# Changing a minibinder against a Paenibacillaceae pentapeptide repeat-containing protein

A lone tyrosine marks the site, sitting among the isoleucines of a target helix, close to a strand flanked by arginines. The target was a pentapeptide repeat-containing protein from Paenibacillaceae, possibly a single domain of it, and the binder was a 93-residue miniprotein. Nothing was measured at the bench: every structure and outcome here came from computational prediction.

Target sequence: MMTSPFVSSTPFLINNIEYIISKGRVIDLANKDVRLQLFSGINFTNRRIVFRRGGVAIRDLGAFRFDNILSSLRLRNVSTTDSVTLVLFSRINFQGSVRVFRGSQSVSNLGSFDNLTSSLILVGRNLTNSQIQQIQITGIPPRDILVIRQ

Starting binder: DEELKKLFKEFLEVEDPEIALGLLNKIRKIYKEKGLKEVVRDFEGESGGVRMNVSYDEKENILDIDVVDIVDKNGNLEVDVSRIKLPDESDLQ

In the starting model, the binder's first two helices lay against the target helix carrying Leu13, Asn16, Tyr19 and Ile20. Its fourth strand paired with the target backbone at Arg48, Val50 and Arg52. Each candidate was made from the best design so far, the working design, and compared with it. All changes refer to the binder.

## p.Glu78Ser

Glu78, in the fourth strand, formed a salt bridge with target Arg52. With serine there, predicted affinity increased, and this became the working design. The serine only grazed target Val50 and Arg52, while the pose shifted and binder Asp80 came against target Arg53. Asp80 already paired with Arg52, so the glutamate may have been dispensable, and a shorter side chain perhaps let the strands settle better.

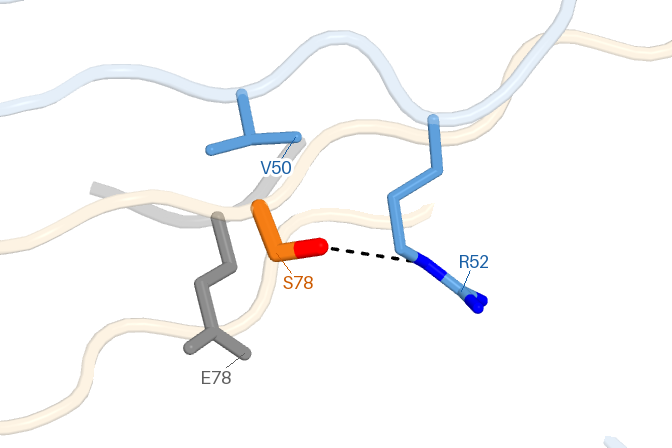
The p.Glu78Ser change beside target Val50 and Arg52, with the old side chain gray, the new one orange and target residues blue. The close-ups each come from a single predicted structure, whose polar contacts are dashed; some don't hold up in repeat predictions, and the text doesn't count them.

## p.Arg41Tyr, p.Asn76His and p.Leu77Ile

Arg41, in the first strand, had no lasting target contact. Loop residue Asn76 hydrogen-bonded to the backbone of target Arg48, and Leu77 paired with the target strand while resting against Ile49 and Phe64. The candidate came out behind in the prediction. Tyr41 made no steady contact and Ile77 preserved the leucine's interactions, but His76 lost the hydrogen bond. The pose moved, also breaking bonds to target Arg53 and Arg143. The histidine was a plausible cause, though it was not tested alone.

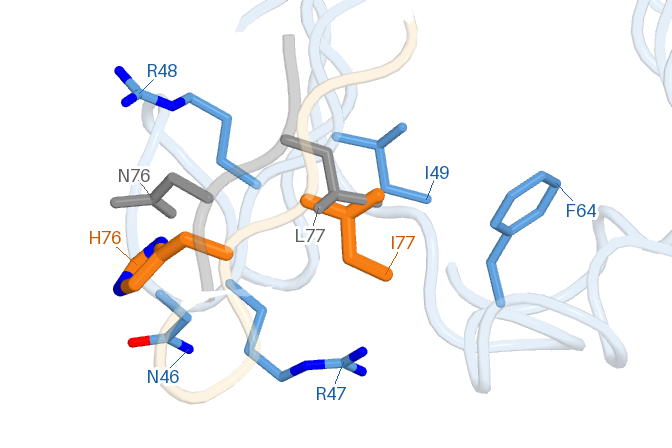
The p.Leu77Ile and p.Asn76His changes with target Asn46, Arg47, Arg48, Ile49 and Phe64.

## p.Leu21Glu

Leu21, in the second helix, leaned against target Tyr19. Glutamate was predicted to be deleterious. It reached target Ile20 and made a salt bridge with Lys23, but binder Phe11 lost touch with Ile20. An exposed ion pair was probably poor compensation for putting a charge into a nonpolar helix contact.

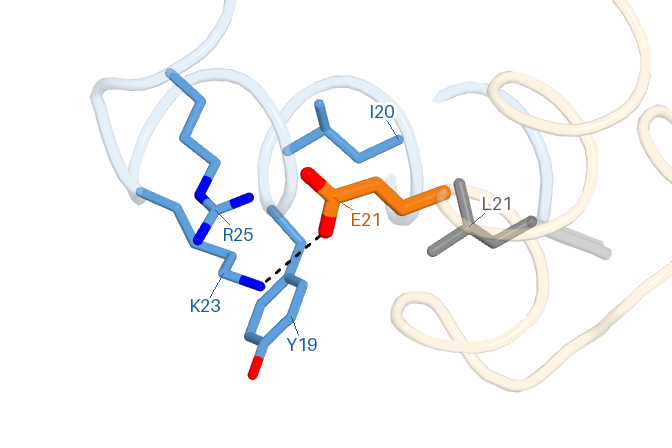
The p.Leu21Glu change with target Tyr19, Ile20, Lys23 and Arg25.

## p.Ser78Thr

Ser78 lay just within reach of target Val50 and Arg52. Threonine was predicted to be neutral, and the serine stayed. The extra methyl group brought closer contact with Arg52, while binder Asp80 left target Arg53. Either small hydroxyl side chain seemed to suit this position.

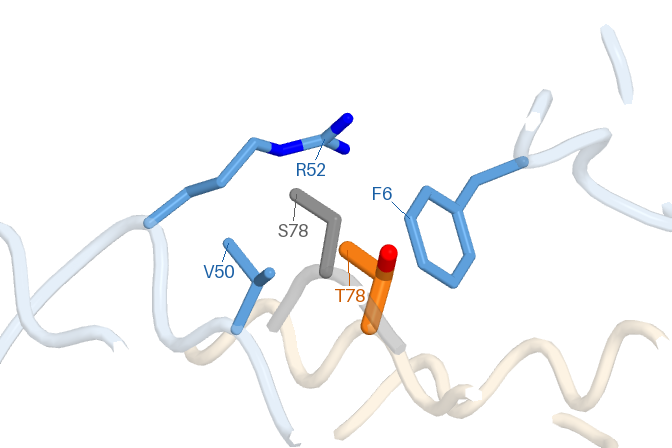
The p.Ser78Thr change with target Phe6, Val50 and Arg52.

## p.Leu12Ile

Leu12, in the first helix, sat against target Leu13. Its isomer was expected to hurt. Ile12 kept that contact and added a backbone hydrogen bond to target Thr10, though binder Asp80 again left Arg53. These contacts offered no clear explanation; a β-branched residue may simply have fitted the helix less well.

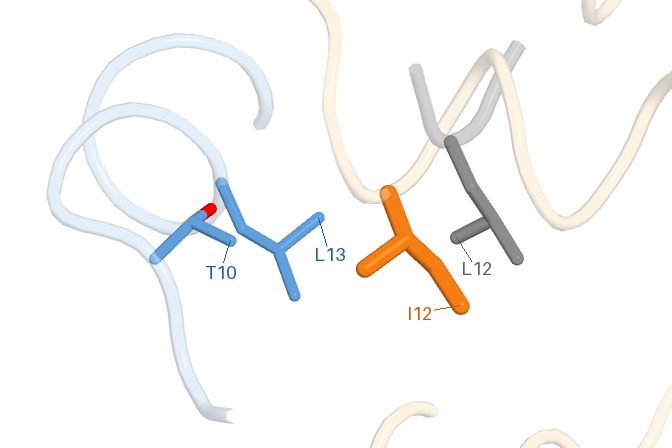
The p.Leu12Ile change with target Thr10 and Leu13.

## p.Gly45Asp, p.Ser47Gln and p.Val67Ser

Gly45, in the first strand, brushed target Phe6, and loop residue Ser47 brushed Val7 and Ser9. Val67, in the third strand, lay against target Ile17. Predicted affinity decreased with the three changes. Asp45 gained a hydrogen bond to target Ser9, but neither Gln47 nor Ser67 held a contact, and the pose shifted. Losing the nonpolar valine may have mattered, although the effects could not be separated.

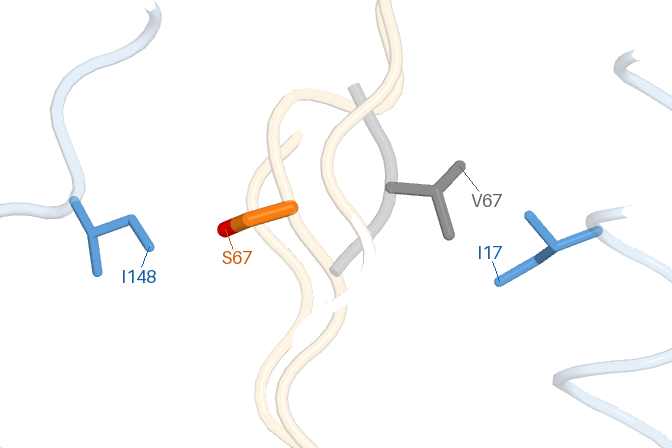
The p.Val67Ser change with target Ile17 and Ile148.

## p.Asn76Lys

Asn76, just before the fourth strand, still held its hydrogen bond to the backbone of target Arg48. Lysine was predicted to be damaging. It placed a positive charge near that arginine, and in the shifted pose the backbone bonds from binder Gly75 to target Arg47 and from binder Leu77 to target Arg48 disappeared. Repulsion probably helped open this end of the pairing. Like histidine, lysine failed to reproduce the asparagine's bond.

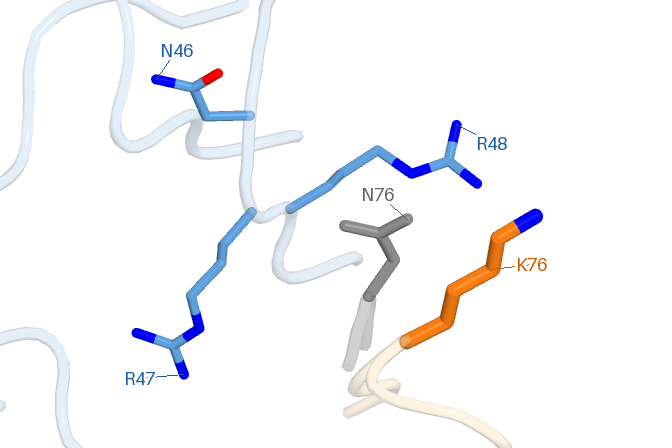
The p.Asn76Lys change with target Asn46, Arg47 and Arg48.

## p.Ser47Asp, p.Asp69Arg and p.Leu77Ile

Ser47 had only glancing contact with target Val7 and Ser9, as did third-strand Asp69 with Ile14. Leu77 lay against target Ile49 and Phe64. Together the changes were predicted to be advantageous, and all three were carried forward. Asp47 had no steady partner, and Ile77 behaved like leucine. Arg69 extended along target Ile14 and hydrogen-bonded to Thr10, while binder Val81 added backbone pairing with target Arg52. The arginine's reach was an attractive explanation, but this candidate alone could not establish it.

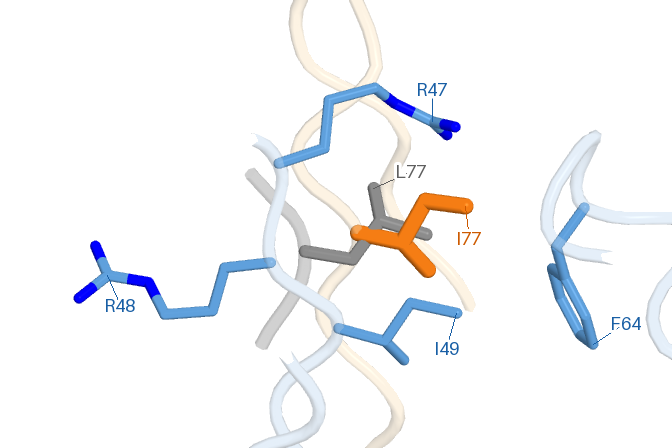
The p.Leu77Ile change with target Arg47, Arg48, Ile49 and Phe64.

## p.Leu24Gly

Leu24, in the second helix, made only light contact with target Ile20. With glycine, predicted affinity decreased sharply. The pose changed: binder Phe11 and Leu12 left target Leu13 for other partners, and binder Val14 lost its backbone bond to target Asn16. The leucine had probably supported the binder's helices, whereas glycine leaves a cavity and favors helix poorly.

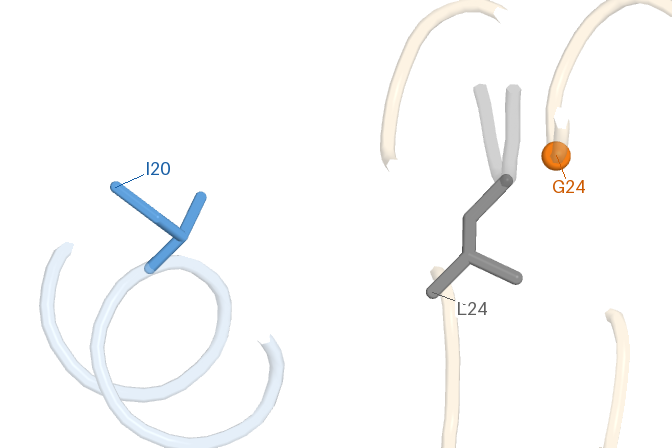
The p.Leu24Gly change beside target Ile20.

## p.Glu15Asp, p.Ile84Val and p.Leu92Glu

Glu15, in the loop between the helices, touched target Phe12. Ile84, in the fourth strand, met target Ile17 and Val26, and Leu92, near the C-terminus, met Arg25. This combination was expected to hurt. Asp15 stayed on Phe12, Val84 exchanged its partners for target Ile21, and Glu92 held no contact. Reduced nonpolar contact was a reasonable guess at the cause, with no single change clearly responsible.

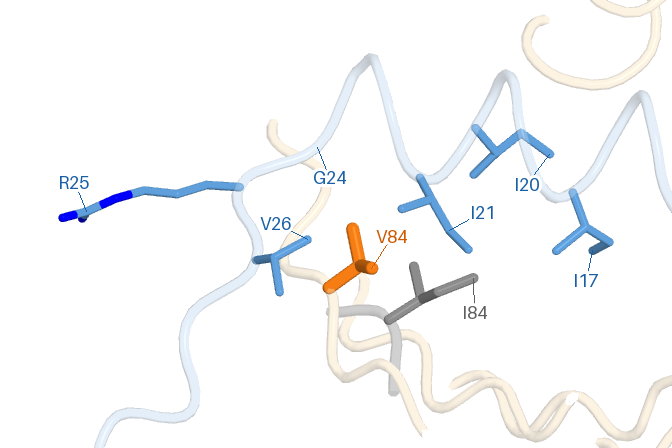
The p.Ile84Val change with target Ile17, Ile20, Ile21, Gly24, Arg25 and Val26.

## p.Val14Trp

Val14, in the same interhelical loop, hydrogen-bonded through its backbone to target Asn16. The tryptophan candidate came out far behind in the prediction. The bond survived, so the contacts did not account for the loss. The bulky indole may have strained the turn between the helices.

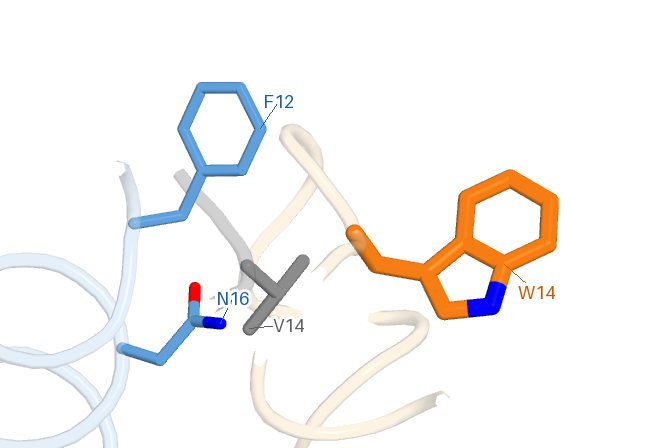
The p.Val14Trp change with target Phe12 and Asn16.

## p.Ile77Lys, p.Ser82Ala and p.Leu92Glu

Ile77 rested against target Ile49 and Phe64. Ser82, further along the fourth strand, touched target Ile17 and hydrogen-bonded to Arg53, while Leu92 lay against Arg25. The set was predicted to be deleterious. Lys77 retained the isoleucine's contacts, but Ala82 lost the hydrogen bond and Glu92 again found no partner. The pose shifted, breaking backbone bonds to target Arg47 and Arg52. A charge beside nonpolar residues, the missing hydroxyl or the lost leucine could each have contributed.

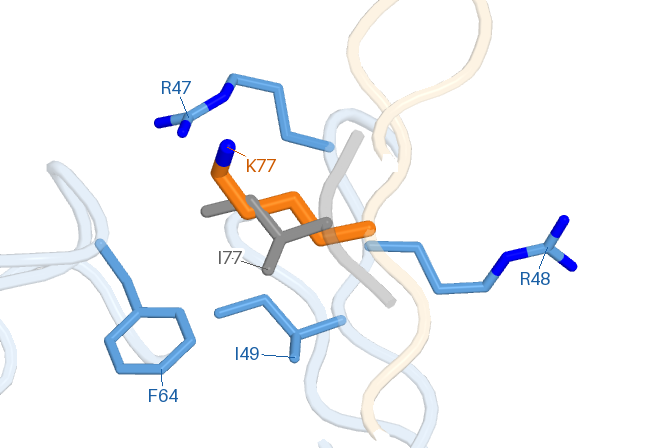
The p.Ile77Lys change with target Arg47, Arg48, Ile49 and Phe64.

## p.Glu46Lys

Loop residue Glu46 skimmed target Phe6 and Val7. Reversing its charge left predicted affinity essentially unchanged, and the change was not kept. Lys46 had no persistent target contact, suggesting that charge mattered little at this peripheral position.

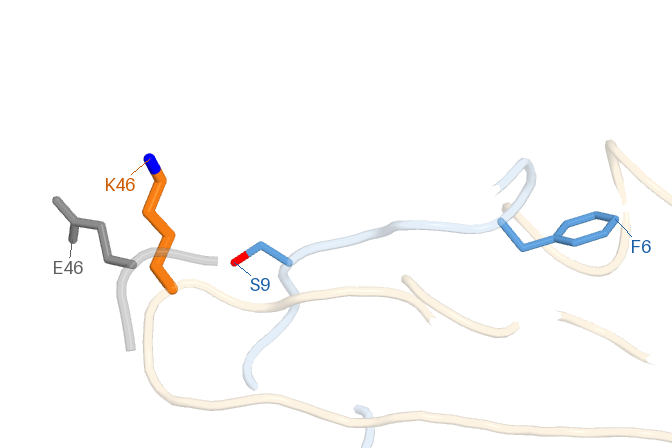
The p.Glu46Lys change with target Phe6 and Ser9.

## p.Arg69Asp

Arg69 hydrogen-bonded to target Thr10 and lay along Ile14. Restoring the original aspartate decreased predicted affinity. Asp69 lost the bond and scarcely reached Ile14. This reversal isolated position 69 and supported a role for arginine in the earlier three-change gain, probably because its long chain offered both nonpolar contact and a distant hydrogen-bond donor.

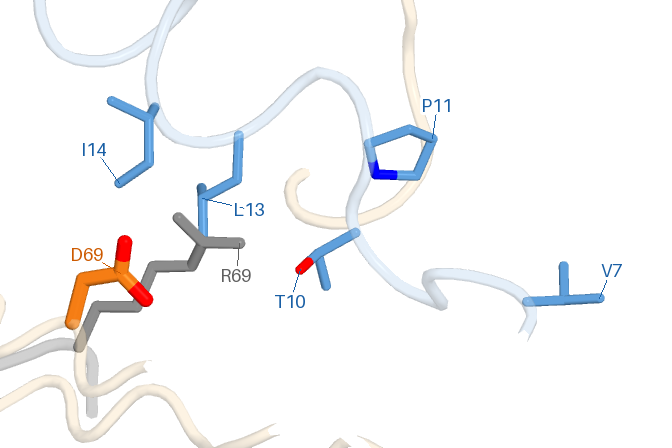
The p.Arg69Asp change with target Val7, Thr10, Pro11, Leu13 and Ile14.

## p.Glu15Tyr

Glu15 lay against target Phe12 at the turn between the binder's helices. Tyrosine there came out behind in the prediction. It also met Phe12, but binder Arg69 left target Ile14 and binder Val81 lost its pairing with target Arg52, alongside some new contacts elsewhere. The aromatic pair apparently added too little to offset that rearrangement.

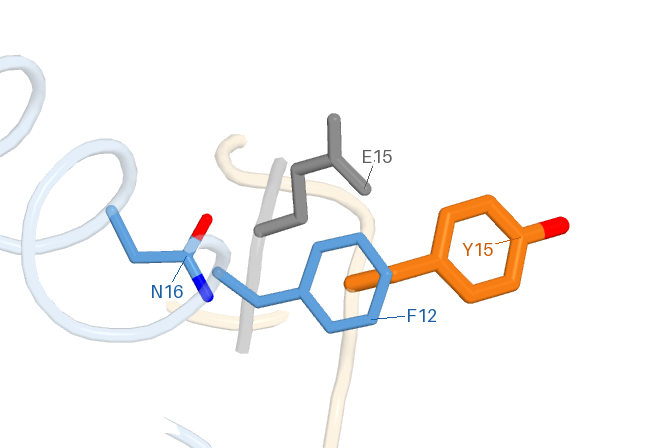
The p.Glu15Tyr change with target Phe12 and Asn16.

## p.Glu46Val, p.Asp72Tyr and p.Ile77Phe

Glu46 was in marginal contact with target Phe6 and Val7, loop residue Asp72 had no steady partner, and Ile77 met target Ile49 and Phe64. The changes were predicted to be tolerated, with no clear gain, and were not adopted. Val46 held no contact, but Tyr72 lay across target Met2, Thr3 and Ser4, and Phe77 added Pro5 and Phe6 to its partners. Contact with a possibly flexible N-terminus may have been worth little, or opposing effects may have cancelled.

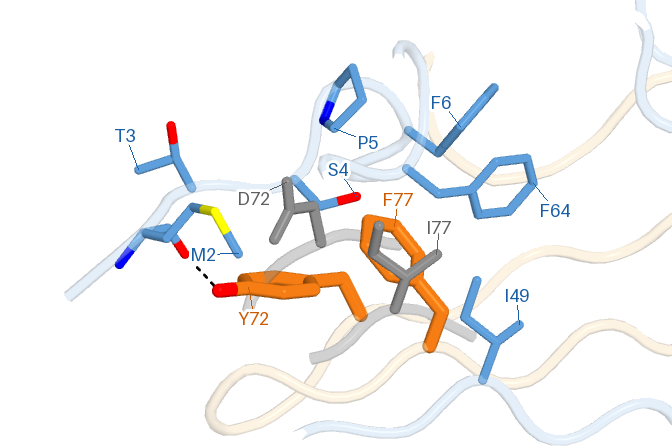
The p.Ile77Phe and p.Asp72Tyr changes with target Met2, Thr3, Ser4, Pro5, Phe6, Ile49 and Phe64.

## p.Val40Leu

Val40, in the first strand, had no lasting contact with the target. Leucine was predicted to be beneficial and was kept. It only grazed target Arg149, but the interface reorganized. Binder Leu12 and Glu13 reached target Val7 and binder Leu21 reached Lys23, while binder Asp66 and Val68 left target Leu146 and binder Val67 left Ile17. The effect was probably indirect, with the larger side chain altering how the binder's sheet sat.

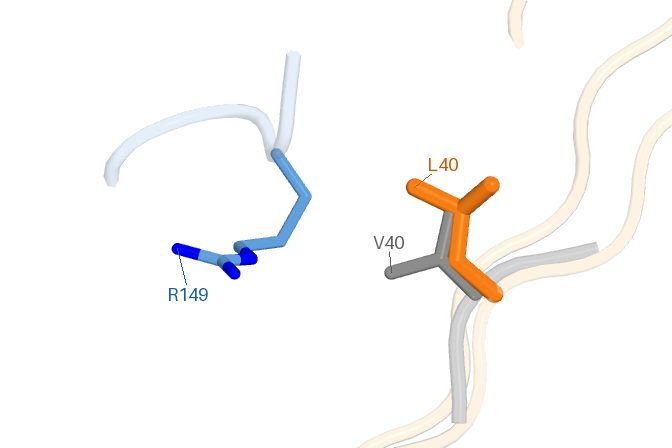
The p.Val40Leu change beside target Arg149, with the previous binder superposed on the new pose.

## The final design

The p.Val40Leu candidate was the best overall, carrying p.Glu78Ser, p.Ser47Asp, p.Asp69Arg and p.Leu77Ile as well. It came out far ahead of the start in the prediction, with a confidently modelled interface.

Final binder: DEELKKLFKEFLEVEDPEIALGLLNKIRKIYKEKGLKEVLRDFEGEDGGVRMNVSYDEKENILDIDVVRIVDKNGNISVDVSRIKLPDESDLQ

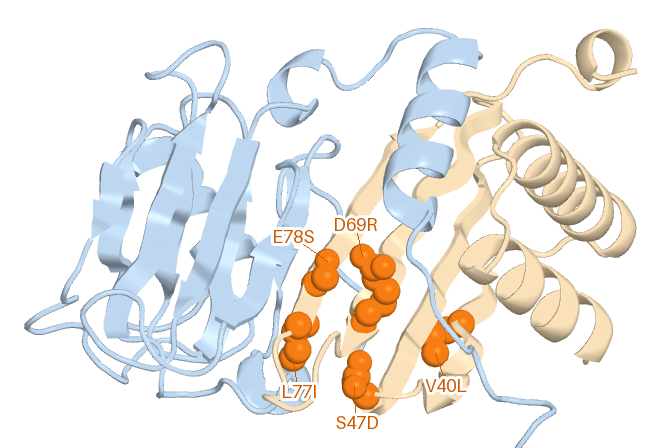
The final complex, with the target pale blue, the binder pale orange and side chains that differ from the start shown as orange spheres.

## What this target wants from a binder

The predictions favored a binder strand paired with the target backbone at Arg48 and Val50. On the binder, that went with asparagine at 76 to bond to the Arg48 backbone, and nonpolar residues at 77 and 79 facing target Ile49, Phe51 and Phe64. A small hydroxyl side chain suited 78, with Asp80 supplying the salt bridge to target Arg52. Arginine was preferred to aspartate at 69, where it reached target Thr10.

Against the target helix, the models favored leucine at binder positions 12, 21 and 24, around target Leu13 and Ile20, with Val14 and Glu15 retained in the turn beside target Asn16 and Phe12. Leucine at 40 appeared to help indirectly, while position 46 seemed permissive.

The predictions argued most strongly against glycine at binder position 24 and tryptophan at 14. They also disfavored lysine at 76, glutamate at 21, isoleucine at 12 and tyrosine at 15. An added salt bridge or aromatic contact did not by itself raise predicted affinity; preserving the strand pairing and the shape of the helical pair appeared to matter more.